User: What is the target, and where does the binder sit?

Expert: The target is a DUF7660 domain-containing protein from Actinomycetes. The binder, a nanobody, sits against a largely helical surface rich in aromatic side chains, and against the neighboring acidic C-terminus.

User: Here is the target: MTMPAPDLSGITSRQELAAYLLRLAQRVEQGEIRQENEQSVDYVKAAAYWTRSMHGFFANQGKETPEQPDWALIAMIFSAAFIYE

And the starting nanobody: EVQLQASGGGLVQAGGSLRLSCAASRSIGSLYRMGWYRQAPGKQRELVASITFLGVTKYPDSVKGRFAISRDNAENTVYLQMNSLKPEDTAVYYCNTQKVSGAQFWGQGTQVTVSS

The predicted pose of the binder on its target:
């Protein structure tokens, strides 16, 4: 079962993104998030394929796909890449 | 390792409908792509529908508008709804999943026969 998407709207700066990524890594190390992509290459592939399909993610929530990336979207991709395989 | 079991094939008259099911041995919500392929005697296996983990679907022109793929993550099952069936849809249908790593897993085929 996939985890619910977290609310990342508060990530609005590179500093907040960096803090989030360190917390995310800690959550994976602690087993709070199951890591499906143990090889780094597969993690990058998961990020790529999730990004390619992200219009489906936003459409399922009744939202428009962002035209421009922001810090929150970047955090979302990093999070998804651990669990989407 | 993902084990897949396809079912729902059978004999149907042209213009009819069938729904194929593909049950997976594990949760499927995080799996990159699930798909249905078909192979008629003497022909190459061809994609007829795919769906990504974010719900993006793809169909070849030969079935577009007639076939619909869907996922039920709670039931670990993928469906292929086939409407307006034609004799040329006669084939063995296989379900498949592909992980981002490139690893693929195939189910056993289920025969669909469309009589005129």
């Amino acid at each position: 079962m996939t985890m619910p998407a977290p609310d990342l709207s508060g990530i609005t700066s590179r500093q907040e993104l960096a803090a989030y990524l360190l917390r995310l890594a800690q959550r994976v190390e602690q087993g709070e998030i199951r890591q499906e992509n143990e090889q780094s290459v597969d993690y990058v592939k998961a990020a790529a394929y999730w990004t390619r399909s992200m219009h489906g993610f936003f459409a399922n929530q009744g939202k428009e796909t962002p035209e421009q990336p922001d810090w929150a979207l970047i955090a979302m991709i990093f999070s998804a890449a651990f669990i989407y395989e | 390792e993902v084990q897949l079991q396809a079912s729902g094939g059978g004999l149907v008259q042209a213009g009819g409908s069938l729904r194929l099911s593909c049950a997976a041995s594990r949760s499927i919500g995080s799996l990159y792509r699930m798909g249905w392929y078909r192979q008629a005697p003497g022909k190459q296996r061809e994609l007829v529908a795919s769906i990504t983990f974010l719900g993006v679907t793809k169909y070849p022109d030969s079935v577009k508008g007639r076939f619909a793929i869907s996922r039920d993550n709670a039931e670990n099952t993928v469906y292929l709804q086939m409407n307006s069936l034609k004799p040329e849809d006669t084939a063995v249908y296989y379900c498949n999943t592909q992980k981002v790593s490139g690893a693929q897993f195939w189910g056993q085929g289920t025969q669909v026969t469309v009589s005129s």

How should I read the comparisons?

Expert: Every structure and effect comes from a computed prediction of the interface, not from measurement. Each trial modifies the baseline, the best design so far, and is compared with it. Numbering is sequential along each chain, with no antibody scheme.

User: The first trial combines Ser30Arg and Tyr32Ile in the binder's CDR1. What happens?

Expert: Both original residues form backbone hydrogen bonds with target Glu85. Ser30 also bonds to it through its side chain, and Tyr32 rests against target Tyr49. The pair is expected to hurt greatly, and no reliable binding arrangement emerges. Either replacement could disturb the hold on the C-terminus.

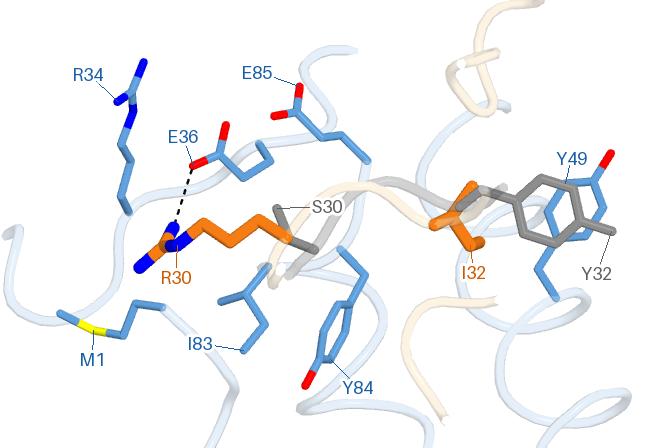
Ser30Arg and Tyr32Ile near target Tyr49 and Glu85, with old side chains gray, new ones orange and target residues blue. Dashes in these pictures mark polar contacts in a single prediction; the text counts only contacts that most of the models share.

User: What about Leu54Tyr in CDR2?

Expert: Leu54 lies among target Trp50, Ser53, Phe57 and Tyr84. The variant comes out far behind in the prediction. Its placement is too uncertain to assign contacts, but the ring may be too bulky for this space.

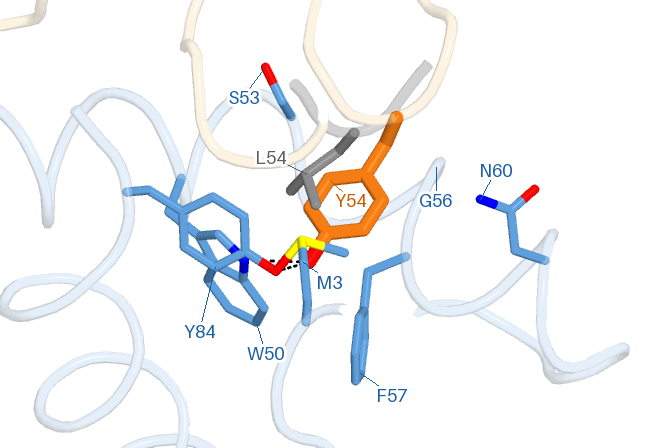
Leu54Tyr among target Trp50, Ser53, Phe57 and Tyr84.

User: And Leu31Ile with Thr52Asp?

Expert: Leu31 in CDR1 leans on target Glu85, while Thr52 in CDR2 hydrogen-bonds to target Ser53. This design is expected to be a much stronger binder and becomes the baseline. Ile31 only grazes Glu85, and Asp52 keeps the bond to Ser53. A carboxylate may accept that bond more effectively, but the contacts do not clearly explain so large a gain, and neither replacement can take the credit alone.

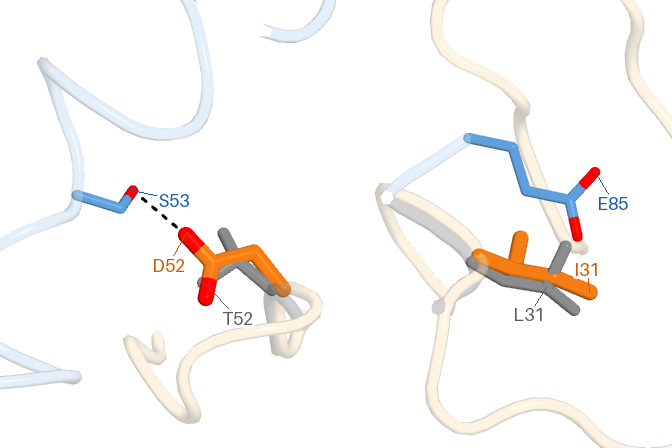
Leu31Ile and Thr52Asp with target Ser53 and Glu85.

User: From that baseline, what does Tyr32Asp do?

Expert: Here Tyr32 in CDR1 lies against target Tyr49 and hydrogen-bonds to target Arg52. The replacement is predicted to destabilize the complex severely, leaving no dependable pose. Although aspartate could in principle pair with arginine, it probably lacks the reach and broad surface of the ring.

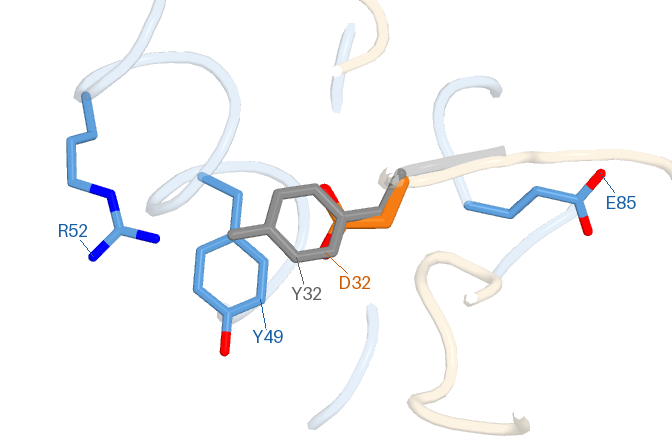
Tyr32Asp overlaid on the earlier design's pose, beside target Tyr49, Arg52 and Glu85.

User: How does Lys99Phe in CDR3 fare?

Expert: Lys99 runs alongside target Glu85 and forms a salt bridge with it. Phenylalanine is expected to make a far weaker binder, and the nanobody cannot be placed confidently. The likely cause is that a nonpolar ring offers the acidic terminus no charge partner.

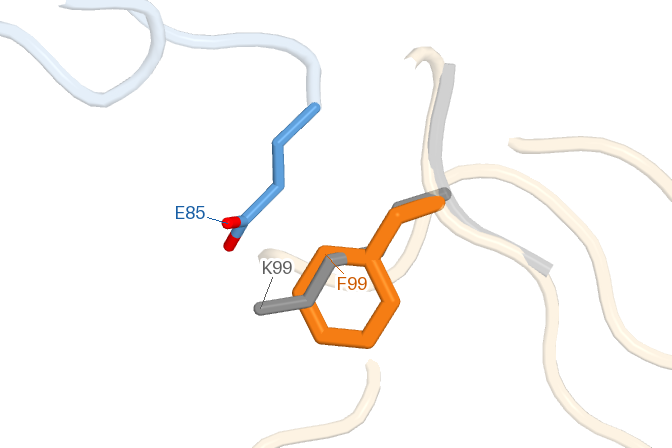
Lys99Phe superimposed on the earlier design's pose, next to target Glu85.

User: What happens with Leu54Asn?

Expert: In the baseline, Leu54 touches target Trp50, Ser53, Gly56, Phe57 and Tyr84, and its backbone hydrogen-bonds to target Asn60. The variant comes out ahead in the prediction, so Asn54 joins Ile31 and Asp52 in the baseline.

Asn54 keeps those contacts except Tyr84, which binder Ser30 now touches. It also adds hydrogen bonds to Trp50 and Ser53, including to their backbone. Asparagine resembles leucine in size and branching, so it probably fits the same space while satisfying polar groups that leucine cannot.

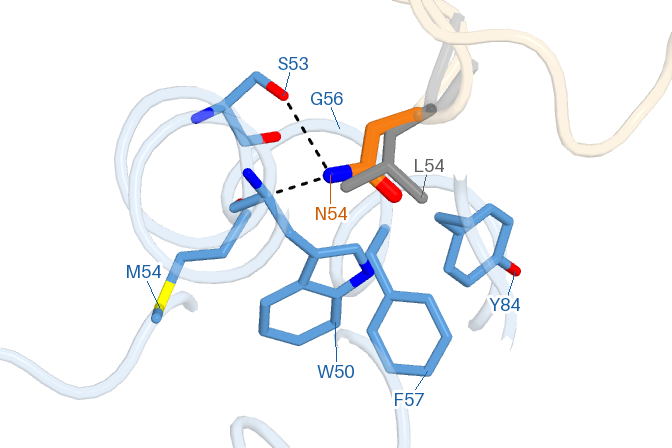
Leu54Asn among target Trp50, Ser53, Gly56 and Phe57.

User: What about Ser101Asp in CDR3?

Expert: Ser101 makes only glancing contact with target Asp42 and Lys45. Aspartate is expected to hurt badly, and the modelled complex has no trustworthy arrangement. There may be little room beyond serine, and repulsion from Asp42 could add to the cost.

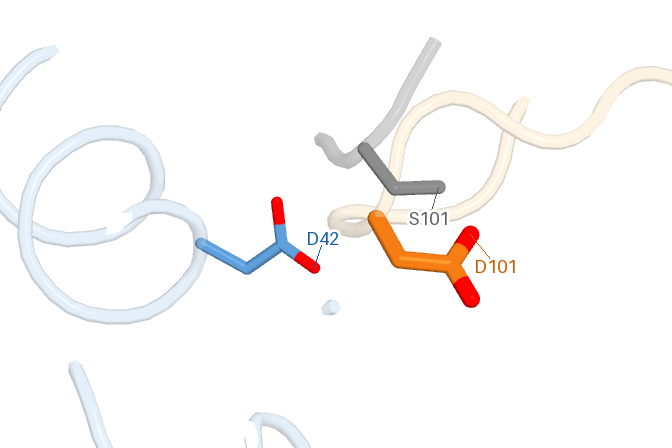
Ser101Asp laid over the earlier design's pose, near target Asp42.

User: And Ile31Asn in CDR1?

Expert: Ile31 just brushes target Glu85. This replacement is predicted to destabilize the complex. Asn31 brushes Glu85 too, but its neighbors change. Binder Arg26 loses its salt bridge to Glu85 and sits near the like-charged target Arg34. Binder Ser30 loses a hydrogen bond to Glu85, although binder Val100 gains a backbone bond to it. A hydrophobic residue at position 31 may therefore help by shaping the loop.

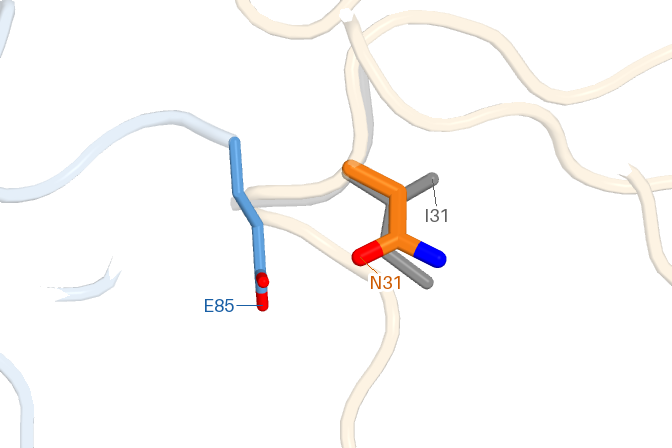
Ile31Asn beside target Glu85.

User: What does Phe53Met do in CDR2?

Expert: Phe53 nestles against target Tyr49, Trp50 and Tyr84. The variant comes out about level in the prediction, and the baseline keeps phenylalanine. Met53 reaches the same residues, though binder Ser30 loses touch with Tyr84. A long, flexible, nonpolar side chain seems able to stand in for the ring.

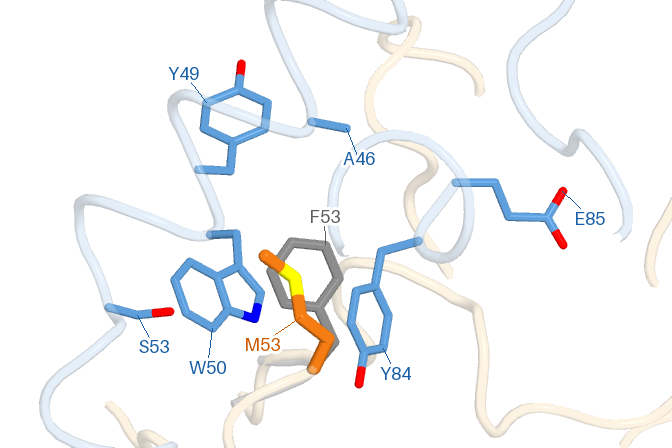
Phe53Met with target Tyr49, Trp50 and Tyr84.

User: How about Ser30Thr?

Expert: Ser30 contacts target Tyr84 and hydrogen-bonds to target Glu85 through both backbone and side chain. Threonine is expected to make little difference, so serine stays. Thr30 preserves these interactions and also touches target Met3 and Ile83. The shared hydroxyl probably matters more than the added surface.

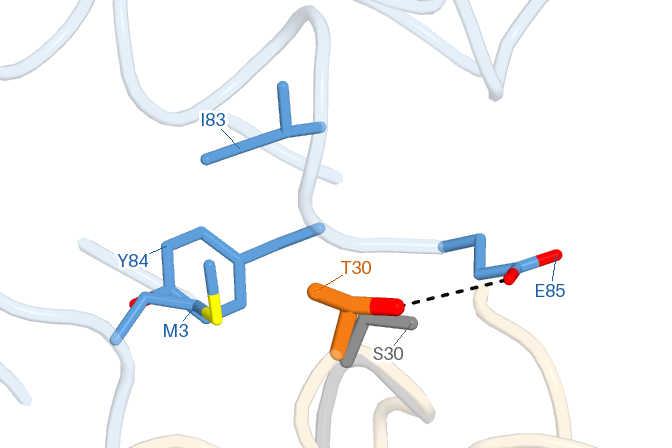
Ser30Thr near target Met3, Ile83, Tyr84 and Glu85.

User: And Phe53Leu?

Expert: The starting point is again Phe53 against target Tyr49, Trp50 and Tyr84. With leucine, the design is expected to be a weaker binder. Leu53 retains Trp50 and Tyr84 but misses Tyr49, and binder Ser30 parts from Tyr84. Since the methionine variant loses that Ser30 contact at no apparent cost, the failure to reach Tyr49 is the likelier explanation.

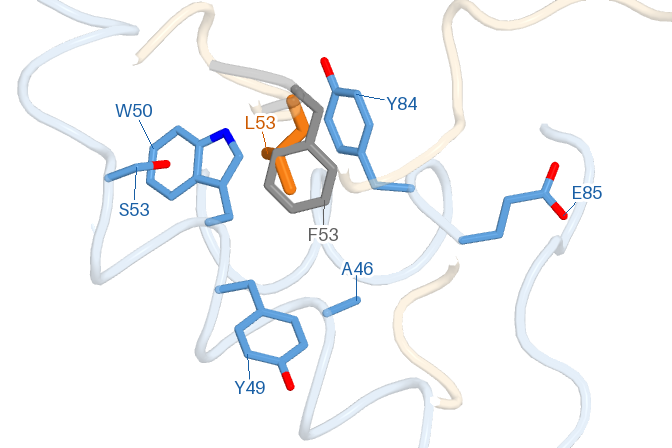
Phe53Leu beside target Tyr49, Trp50 and Tyr84.

User: What does Ser101Tyr give?

Expert: Ser101 sits at the fringe of target Asp42 and Lys45. The tyrosine variant falls far behind in the prediction, with no well-defined pose. An acid and a neutral ring both do poorly here, which suggests that small size or the loop's conformation matters beyond charge alone.

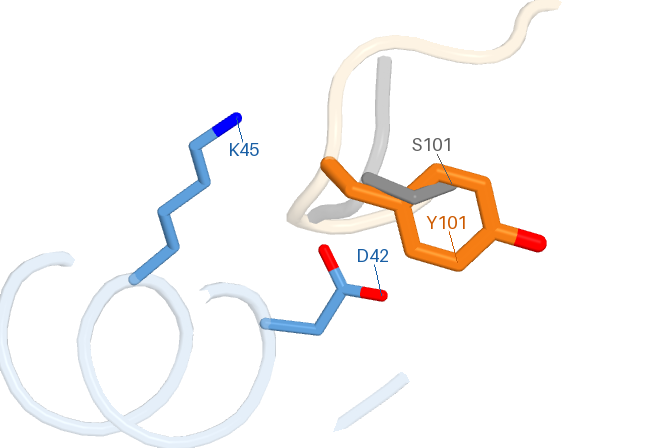
Ser101Tyr near target Asp42 and Lys45.

User: What if Ile31Leu is combined with Asp52Gln?

Expert: Ile31 lightly touches target Glu85, and Asp52 hydrogen-bonds to target Ser53. Together the replacements are predicted to destabilize the complex greatly, and no contacts can be read with confidence. Leucine at 31 is compatible with a defined pose in the starting design, so suspicion falls on the longer, uncharged glutamine, though this trial does not isolate it.

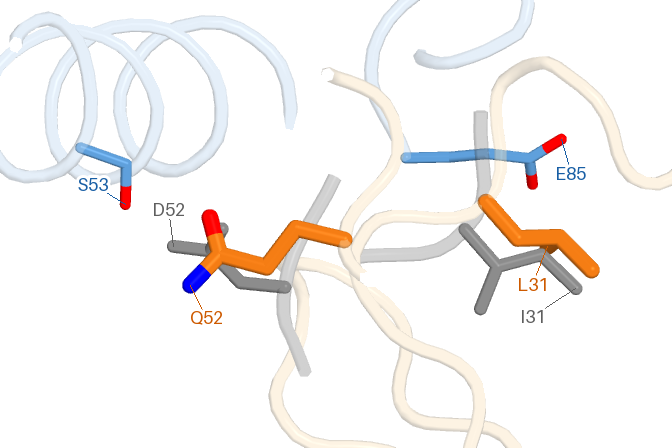
Ile31Leu and Asp52Gln with target Ser53 and Glu85.

User: And Asp52Thr with Val56Ser, both in CDR2?

Expert: Asp52 bonds to target Ser53, while Val56 rests on target Ser53 and His55. The pair is expected to hurt severely, leaving the nanobody's position unresolved. Restoring threonine may undo some of the earlier gain, and serine offers less nonpolar surface than valine. Their shares cannot be separated.

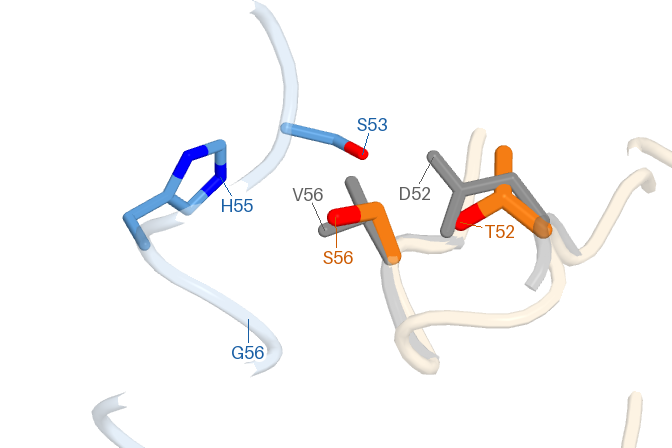
Asp52Thr and Val56Ser overlaid on the earlier design's pose, by target Ser53, His55 and Gly56.

User: What about Asp52Glu alone?

Expert: Asp52 supplies that same hydrogen bond to target Ser53. The glutamate variant is expected to be a much weaker binder, and it finds no convincing placement. The charge is unchanged, so the extra methylene probably carries the carboxylate out of position or crowds the site. That also fits the glutamine result.

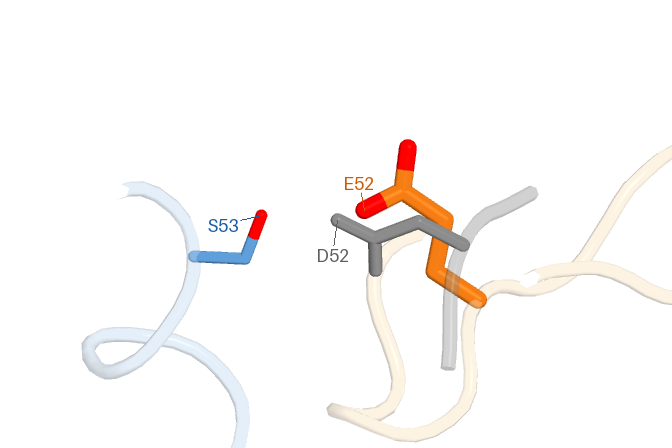
Asp52Glu next to target Ser53.

User: How do Tyr32Gly and Asn54Val fare together?

Expert: Tyr32 touches target Tyr49 and hydrogen-bonds to target Arg52 and the Glu85 backbone. Asn54 bonds to target Trp50, Ser53 and Asn60, and lies against Gly56 and Phe57. The variant comes out far behind in the prediction, without a reliable pose. Glycine removes the ring, while valine lacks the amide and branches closer to the backbone. Either could be responsible.

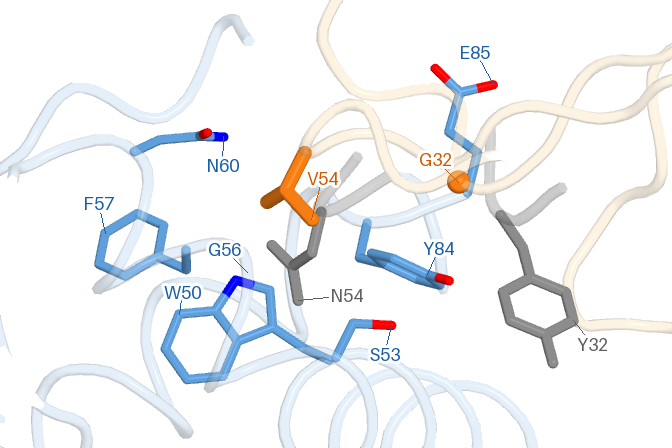
Tyr32Gly and Asn54Val with target Trp50, Ser53, Phe57 and Glu85.

User: Which design is best overall?

Expert: The one carrying Leu31Ile, Thr52Asp and Leu54Asn. It is expected to be a much stronger binder than the start, though confidence in its predicted interface is only moderate.

Its sequence is: EVQLQASGGGLVQAGGSLRLSCAASRSIGSIYRMGWYRQAPGKQRELVASIDFNGVTKYPDSVKGRFAISRDNAENTVYLQMNSLKPEDTAVYYCNTQKVSGAQFWGQGTQVTVSS

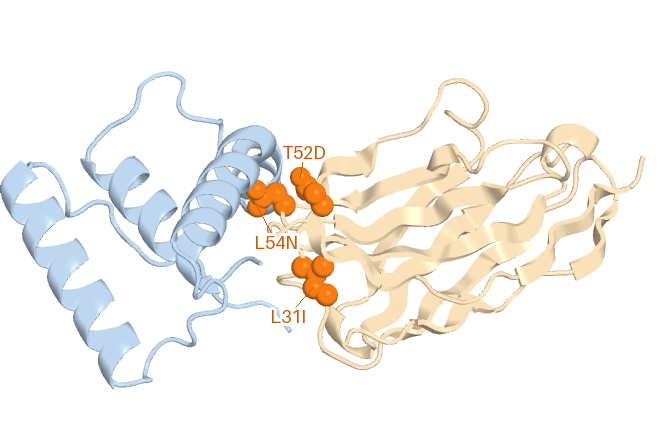
The whole final complex, with the target pale blue, the binder pale orange and side chains that differ from the start as orange spheres.

User: What does this target want from a binder?

Expert: Along the target's helix, the predictions favor a closely fitted CDR2: a short aspartate at 52 for target Ser53, phenylalanine or methionine at 53 to span the aromatic patch, and asparagine at 54 to combine packing with hydrogen bonds. Binder Val56 and Val100 add nonpolar contact, though neither is tested alone.

Around target Glu85, they favor a positive charge at binder position 99, a small hydroxyl side chain at 30 and a hydrophobic residue at 31, which may keep binder Arg26 in its salt bridge. They also favor tyrosine at 32, facing target Tyr49 and Arg52.

On the binder, they argue against lengthening residue 52, using leucine at 53, putting a large ring at 54, or giving up Tyr32 or Lys99. They also disfavor making Ile31 polar or enlarging Ser101, even though both scarcely meet the target.